Designing a minibinder against a BFN domain-containing protein

The target is a BFN domain-containing protein from Chlamydiaceae.

Target sequence: MSLEKELLEETPLVLLNFYKLVSFCNYAGMILGTEEKKFAIYGHVSMGQAFQGADTEGHSPQRPFAHDLLNFVFSGFDIQVLRVVINDYKDNVFYTRLFLEQKDREFLYVVDVDARPSDSIPLALTHKIPILCVKSVFDAVVPYEE

Starting binder sequence: GSLTVLVVPYEGGKLPLALSGFSELSEEEKRVRKSIMAYTAFDVVEKYIEDEETREEVKRRVIEVLRRAR

Structure prediction before any mutation:
């Protein structure tokens, strides 16, 4: 019996791929999922502007200025980006947790931060780290059809 | 949304500490957040702690700390 099952109920996670950014007149959407089921996270048109001019099918999105600053801070303090987890979908809003680690001599810091998908997902692509989704959330999302 | 920090000694030292803001979450939200943190912390422990006995002790302590966090 694993230690996880002994104390905390298991929360199954689904590994997601990022497929593309779609842009519309008044909003943008990030297409995520698996080969079997894709879904969209929609948001403000400014999210699409952060990806503007980039073909995100198979390459990294263009990073906004704020992400550049954040990455310098990460590098300066030896902070690694570990993963992004989509942990909730409520009232048509997706929630993500951004996980970071910092190794400092005899201590390891594991940090979980609330982040908007429009911030955390591009960061995951830049750092080439996993994007995961709680299984119950993934099962509940409406499929995206082209 | 809040910040959660878990501090893990990786050379067999002190007990793990969790600094968390779980207090305004439903019990289900707490369970999910704690579970994901535990899984993530286990991966970090496996990455940095070489001694198997120490790894298992730290993992057990991580679960204990997260179970009690408020």
């Amino acid at each position: 019996m694993s230690l996880e099952k002994e104390l905390l109920e298991e929360t199954p996670l689904v590994l997601l791929n990022f497929y593309k950014l779609v842009s519309f007149c008044n909003y943008a959407g990030m297409i995520l999922g698996t080969e079997e089921k894709k879904f969209a996270i929609y948001g403000h048109v400014s999210m699409g502007q952060a990806f503007q001019g980039a073909d995100t099918e198979g390459h990294s999105p263009q990073r906004p200025f704020a992400h550049d600053l954040l990455n310098f801070v990460f590098s300066g303090f030896d902070i690694q980006v570990l993963r992004v987890v989509i942990n909730d979908y409520k009232d048509n809003v997706f929630y993500t947790r951004l996980f970071l680690e910092q190794k400092d001599r005899e201590f390891l810091y594991v940090v979980d931060v609330d982040a908007r998908p429009s911030d955390s997902i591009p960061l995951a692509l830049t750092h080439k780290i996993p994007i995961l989704c709680v299984k119950s959330v993934f099962d509940a999302v409406v499929p995206y059809e082209e | 949304g809040s910040l959660t920090v878990l501090v893990v000694p990786y050379e067999g030292g002190k007990l793990p500490l969790a600094l968390s803001g779980f207090s305004e979450l439903s019990e289900e939200e707490k369970r999910v957040r704690k579970s994901i943190m535990a899984y993530t912390a286990f991966d970090v422990v496996e990455k940095y702690i070489e001694d198997e006995e120490t790894r298992e002790e730290v993992k057990r302590r991580v679960i204990e700390v997260l179970r009690r966090a408020r």

All structures and outcomes here are computed predictions, and none has been checked by experiment.

The starting binder is the first template, meaning the best design so far. What does Glu56Met do, given that Glu56, in the binder's second helix, has no lasting contact with the target?

Result: The design is predicted to bind worse. Met56 also stays off the target, and binder Tyr10 loses its hydrogen bond to the backbone of target Arg105. The contacts do not explain this distant effect.

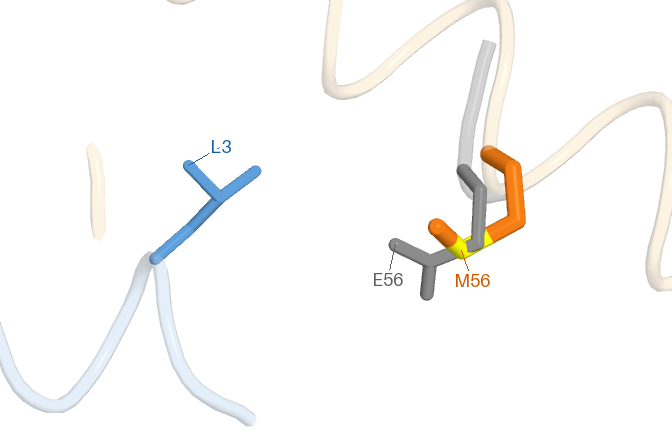
Glu56Met and target Leu3, with the old side chain gray, the new one orange and the target blue. Here and below, any dashes link polar atoms that lie close in one sampled model; the discussion ignores those that don't recur across predictions.

Phe42, in the binder's first helix, rests against target Leu3 and Glu4. What comes of adding a hydroxyl with Phe42Tyr?

Result: Predicted binding is about the same, and the template stays. Tyr42 hydrogen bonds to target Glu4 and touches Leu8 in place of Leu3, perhaps an even trade.

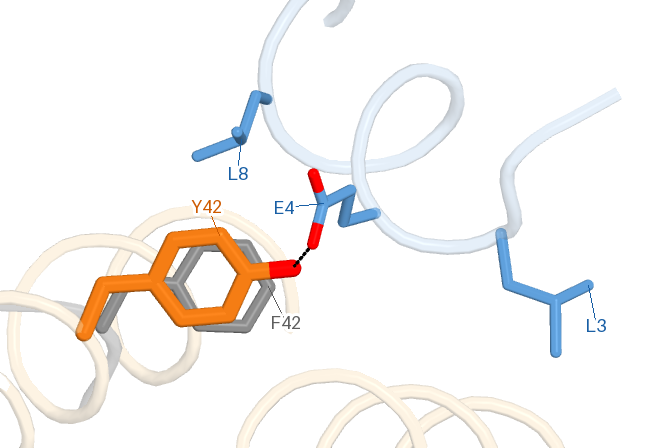
Phe42Tyr with target Leu3, Glu4 and Leu8.

How does Glu56Arg fare, reversing the charge of a binder residue that lies outside the interface?

Result: It is predicted to weaken binding. Arg56 finds no steady partner, and binder Tyr10 again loses its bond to target Arg105. Both replacements remove a negative charge, which may matter, but the contacts offer no direct cause.

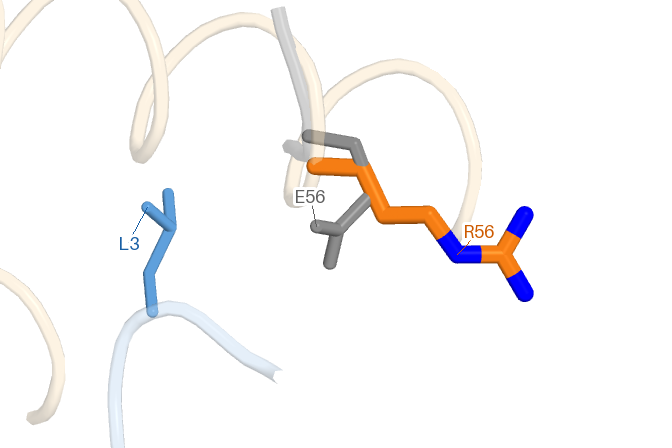
Glu56Arg with target Leu3.

Binder Arg33, in the first helix, forms a salt bridge with target Asp112 while lying against the like-charged Arg97. What happens with Arg33His?

Result: The predicted loss is large. His33 touches and hydrogen bonds to target Asp112, but the salt bridge goes, as does the bond from binder Tyr10 to target Arg105. These changes do not clearly account for so large an effect.

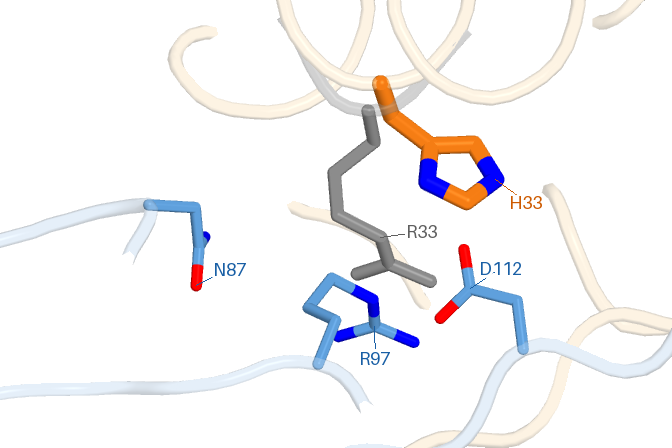
Arg33His with target Asn87, Arg97 and Asp112.

Leu3, in the binder's first strand, grazes target Arg97 and Val111 through Val113. Ala41, in its first helix, grazes target Val110, and its Glu56 has no steady partner. What does Leu3Phe/Ala41Glu/Glu56Ile do?

Result: The design is predicted to bind far worse, and its placement on the target is too uncertain to read contacts from. A charge beside the nonpolar target Val110 could be costly, but no single replacement can be blamed.

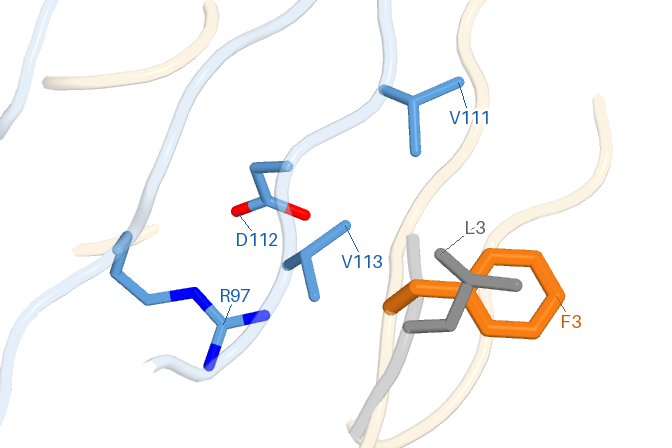
Leu3Phe with target Arg97, Val111, Asp112 and Val113.

Binder Tyr39, in the first helix, only brushes target Glu10. How does Tyr39Leu compare?

Result: This is a predicted gain, and the design becomes the template. Leu39 nestles against target Leu7 and Leu8, and binder Ser35 now packs against target Thr11. A flexible, nonaromatic side chain probably fits this patch more closely than the ring does.

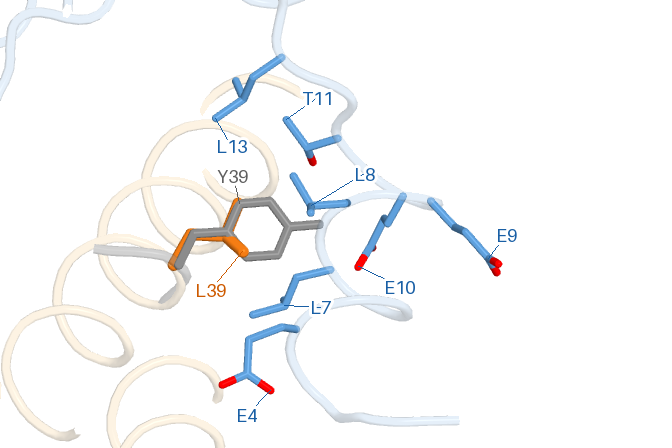
Tyr39Leu with target residues including Leu7, Leu8, Glu10 and Thr11.

In the binder's first helix, Ile36 touches target Val85 and Phe99, and Leu39 touches target Leu7 and Leu8. Ser20, in its second strand, has no lasting contact. What follows from Ser20Glu/Ile36Leu/Leu39Arg?

Result: The design is predicted to bind better, so all three replacements enter the template. Leu36 keeps the old partners and adds target Leu13. Arg39 also meets Leu13 and hydrogen bonds to the backbone of target Thr11, while Glu20 stays free. The helix contacts are a plausible cause, though no replacement is tested alone.

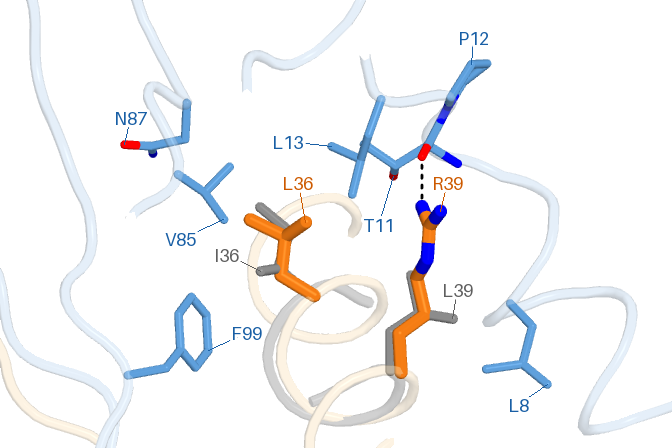
Leu39Arg and Ile36Leu with target residues including Leu8, Thr11, Leu13, Val85 and Phe99.

Binder Ser35, in the first helix, hydrogen bonds to target Thr11 and the backbone of Leu7. What is the effect of Ser35Ala?

Result: It is predicted to weaken binding greatly. Ala35 touches both residues without those bonds, and binder Ala38 loses contact with target Leu7. The hydroxyl likely helps hold the helix against this stretch.

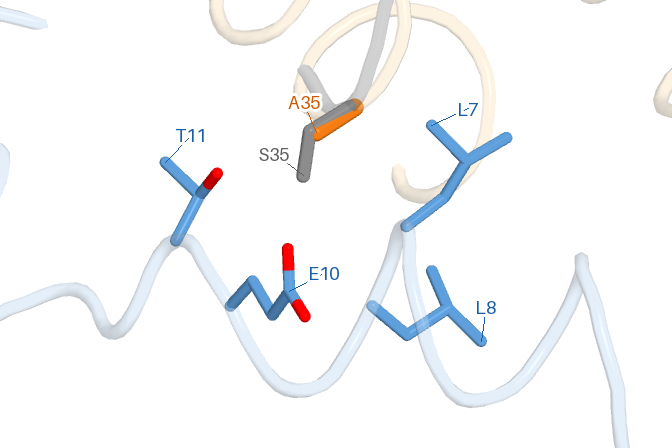
Ser35Ala with target Leu7, Leu8, Glu10 and Thr11.

Binder Arg67, in the second helix, leans on target Leu3 and forms a salt bridge with Glu6. What about Arg67Met?

Result: A large predicted loss follows. Met67 touches target Leu3 and Glu4 but forms no salt bridge, and the binder's first strand loses backbone bonds to target Asp112 and Asp114. This acidic target helix seems to suit a positive neighbor.

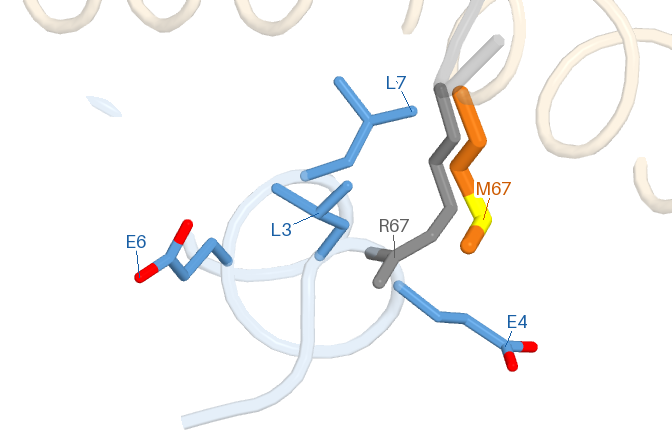
Arg67Met with target Leu3, Glu4, Glu6 and Leu7.

Along the binder's first helix, Arg31 forms a salt bridge with target Glu10, Ala41 grazes target Val110, and Val44 sits against target Leu108 and Val110. How does Arg31Asn/Ala41Leu/Val44Ala fare?

Result: It is predicted to bind much worse. Leu41 packs against target Val110, but Asn31 and Ala44 hardly reach the target, and binder Tyr10 loses packing too. The missing salt bridge and reduced nonpolar contact may both contribute.

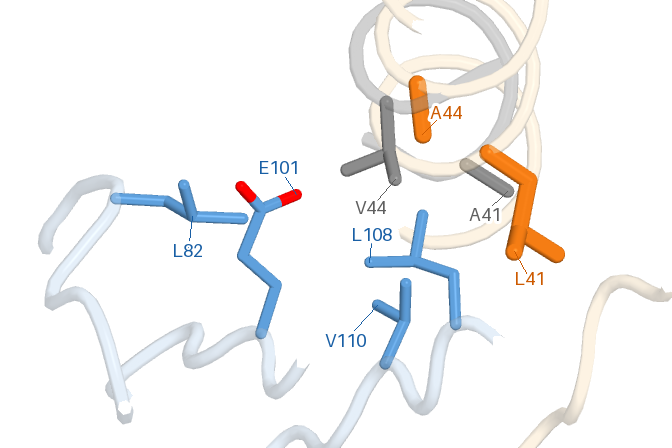
Val44Ala and Ala41Leu with target Leu82, Glu101, Leu108 and Val110.

Binder Leu6, in the first strand, pairs its backbone with target Val110. In the first helix, Arg31 and Lys47 form salt bridges with target Glu10 and Glu101 respectively, and Lys47 hydrogen bonds to target Gln80. What does Leu6Ile/Arg31Tyr/Lys47His do?

Result: Predicted binding weakens sharply. Tyr31 hydrogen bonds to target Glu10 and the Glu6 backbone, His47 has no steady partner, and Ile6 touches target Tyr109 as the strand pairing shifts. Either that shift or the lost salt bridges could be responsible.

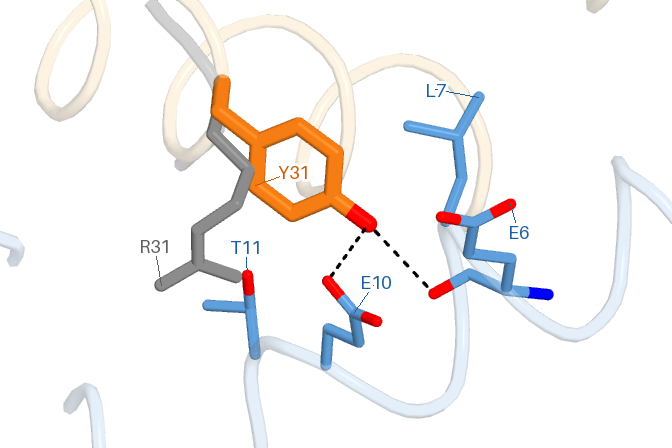
Arg31Tyr with target Glu6, Leu7, Glu10 and Thr11.

Binder Val5, in the first strand, lies against target Val111. What happens with Val5Lys?

Result: The design is predicted to bind far worse. Lys5 still touches target Val111, so the contacts explain little. Lysine may suit a strand, and a nonpolar neighbor, less well than valine.

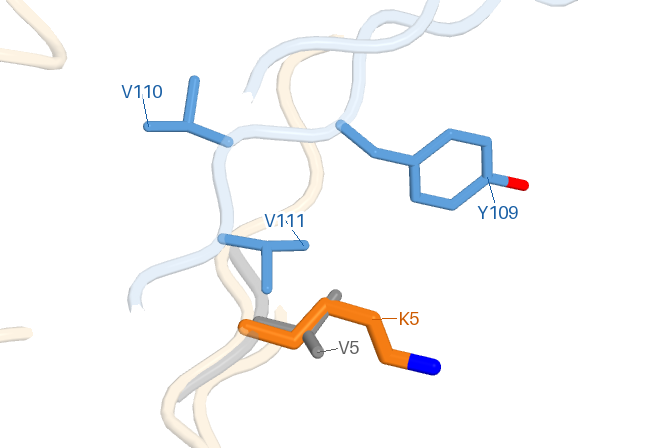
Val5Lys with target Tyr109, Val110 and Val111.

Further along that strand, binder Val7 touches target Phe107 and Tyr109. How does Val7Leu compare?

Result: It brings a large predicted loss. Binder Leu7 now pairs with target Leu108 and touches Val110, while binder Ser2 and Thr4 lose their backbone pairing. The strand appears to slip by one residue into a less favorable alignment.

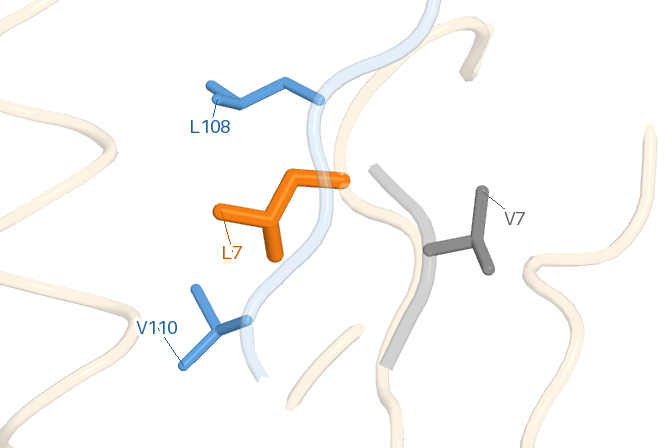
Val7Leu with target Leu108 and Val110, the old binder laid onto the new pose.

In the binder's helices, Asp43 forms a salt bridge with target Arg83, Val44 touches target Leu108 and Val110, and Arg67 meets target Leu3 and Glu6. What comes of Asp43Ile/Val44Leu/Arg67Ser?

Result: The set is predicted to weaken binding greatly. Leu44 adds contact with target Leu82 and Glu101, but Ile43 only skims target Arg83 and Ser67 keeps just target Leu3. Losing the salt bridges to Arg83 and Glu6 probably outweighs the added packing.

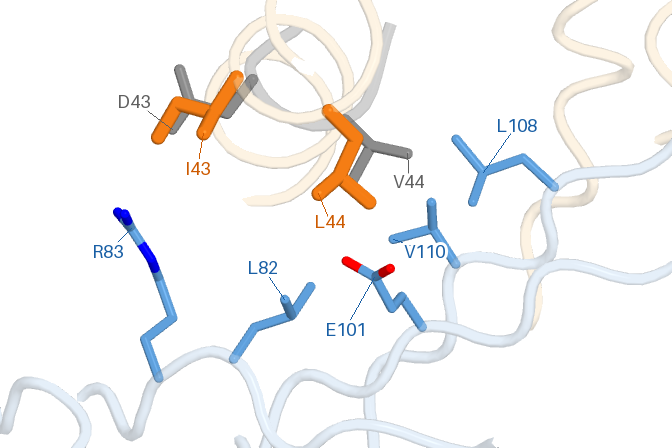
Val44Leu and Asp43Ile with target Leu82, Arg83, Glu101, Leu108 and Val110.

Binder Ser2, in a loop, hydrogen bonds to target Arg97 and Asp114. In the first strand, Pro9 touches target Phe107, while Tyr10 lies along target Arg105 through Leu108 and bonds to the Asp104 and Glu106 backbones. What does Ser2Lys/Pro9Glu/Tyr10Phe do?

Result: The predicted loss is large. Lys2 keeps only its backbone bonds, Glu9 sits near the like-charged target Glu106, and Phe10 loses target Asp104, Arg105 and Phe107. Repulsion and the missing hydroxyl are both plausible causes.

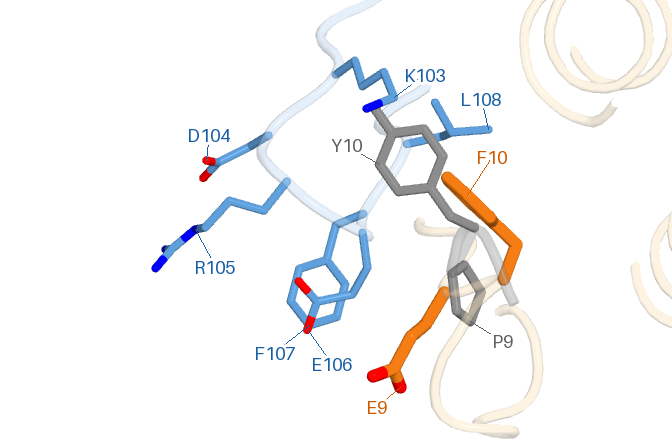
Tyr10Phe and Pro9Glu with target Lys103 through Leu108.

Binder Pro16, in the second strand, has no lasting contact with the target. What is the effect of Pro16Val?

Result: It is predicted to strengthen binding and joins the template. Val16 pairs its backbone with target Leu108 and Val110 and touches Tyr109, while binder Lys14 pairs with target Glu106 and Leu108. Binder Ser2 and Thr4 lose their pairing as the second strand takes the place of the first. Proline lacks a backbone NH, so valine probably frees this strand to extend the target's sheet.

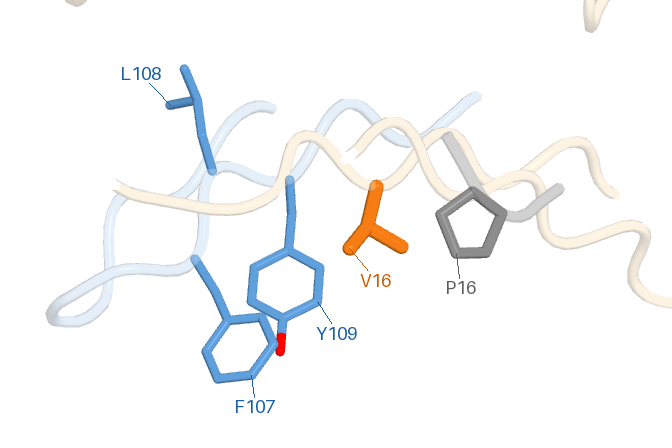
Pro16Val with target Phe107, Leu108 and Tyr109, the old binder laid onto the new pose.

Binder Arg33 still forms a salt bridge with target Asp112 and lies against Arg97. How does Arg33Ala fare?

Result: Predicted binding is essentially unchanged, and the template keeps Arg33. Ala33 has no steady contact. Relief from repulsion by target Arg97 may offset the lost bridge. Histidine's predicted loss arose with a different strand pairing, so this position's role may depend on context.

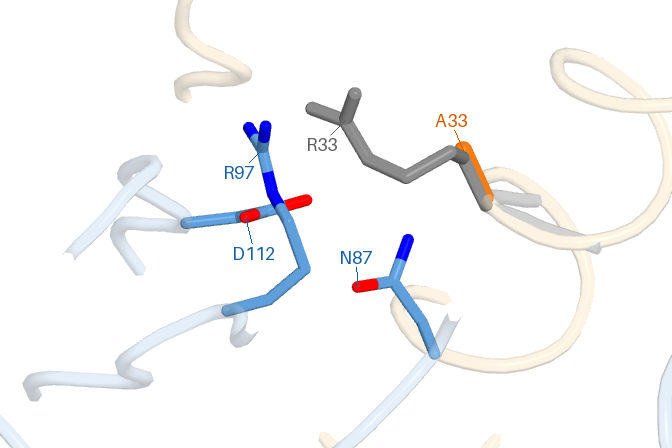
Arg33Ala with target Asn87, Arg97 and Asp112.

The best design overall carries Pro16Val/Ser20Glu/Ile36Leu/Tyr39Arg. It is predicted to bind far better than the starting binder, with a confidently modelled interface.

Final binder sequence: GSLTVLVVPYEGGKLVLALEGFSELSEEEKRVRKSLMARTAFDVVEKYIEDEETREEVKRRVIEVLRRAR

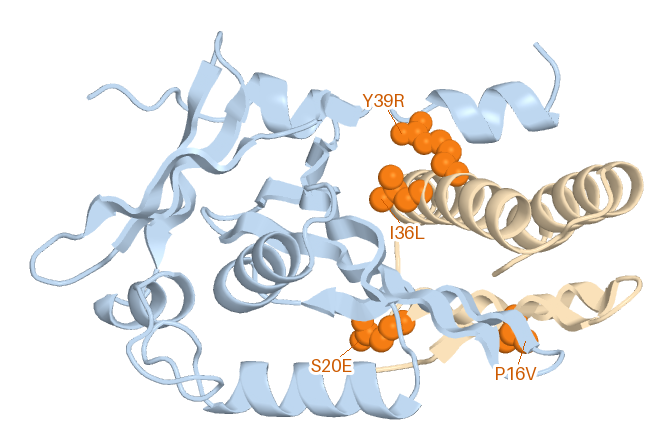
The final complex, with the target pale blue, the binder pale orange and side chains that differ from the start as orange spheres.

The predictions favor a binder strand that pairs with the target's edge from Glu106 to Asp112. Binder Lys14, Val16, Ala18 and Glu20 supply that pairing, with nonpolar side chains at 16 and 18 against target Tyr109 and Val111, and an acid at 20 beside target Arg97.

In the binder's first helix, they favor nonpolar Leu36 against target Leu13, Val85 and Phe99, and Val44 against target Leu108 and Val110. A small hydroxyl at 35 and a long hydrogen bond donor at 39 reach the target's backbone. Around these, binder Arg31, Asp43 and Lys47 complement the charges of target Glu10, Arg83 and Glu101, although each is replaced only in combination. Position 42 tolerates tyrosine in the starting binder, and position 33 tolerates alanine in the final one.

The predictions disfavor proline in the middle of the pairing strand and, as judged before the strands switch, removing binder Ser35, Glu56 or Arg67, placing histidine at 33, or exchanging the first strand's Val5 for lysine or Val7 for leucine.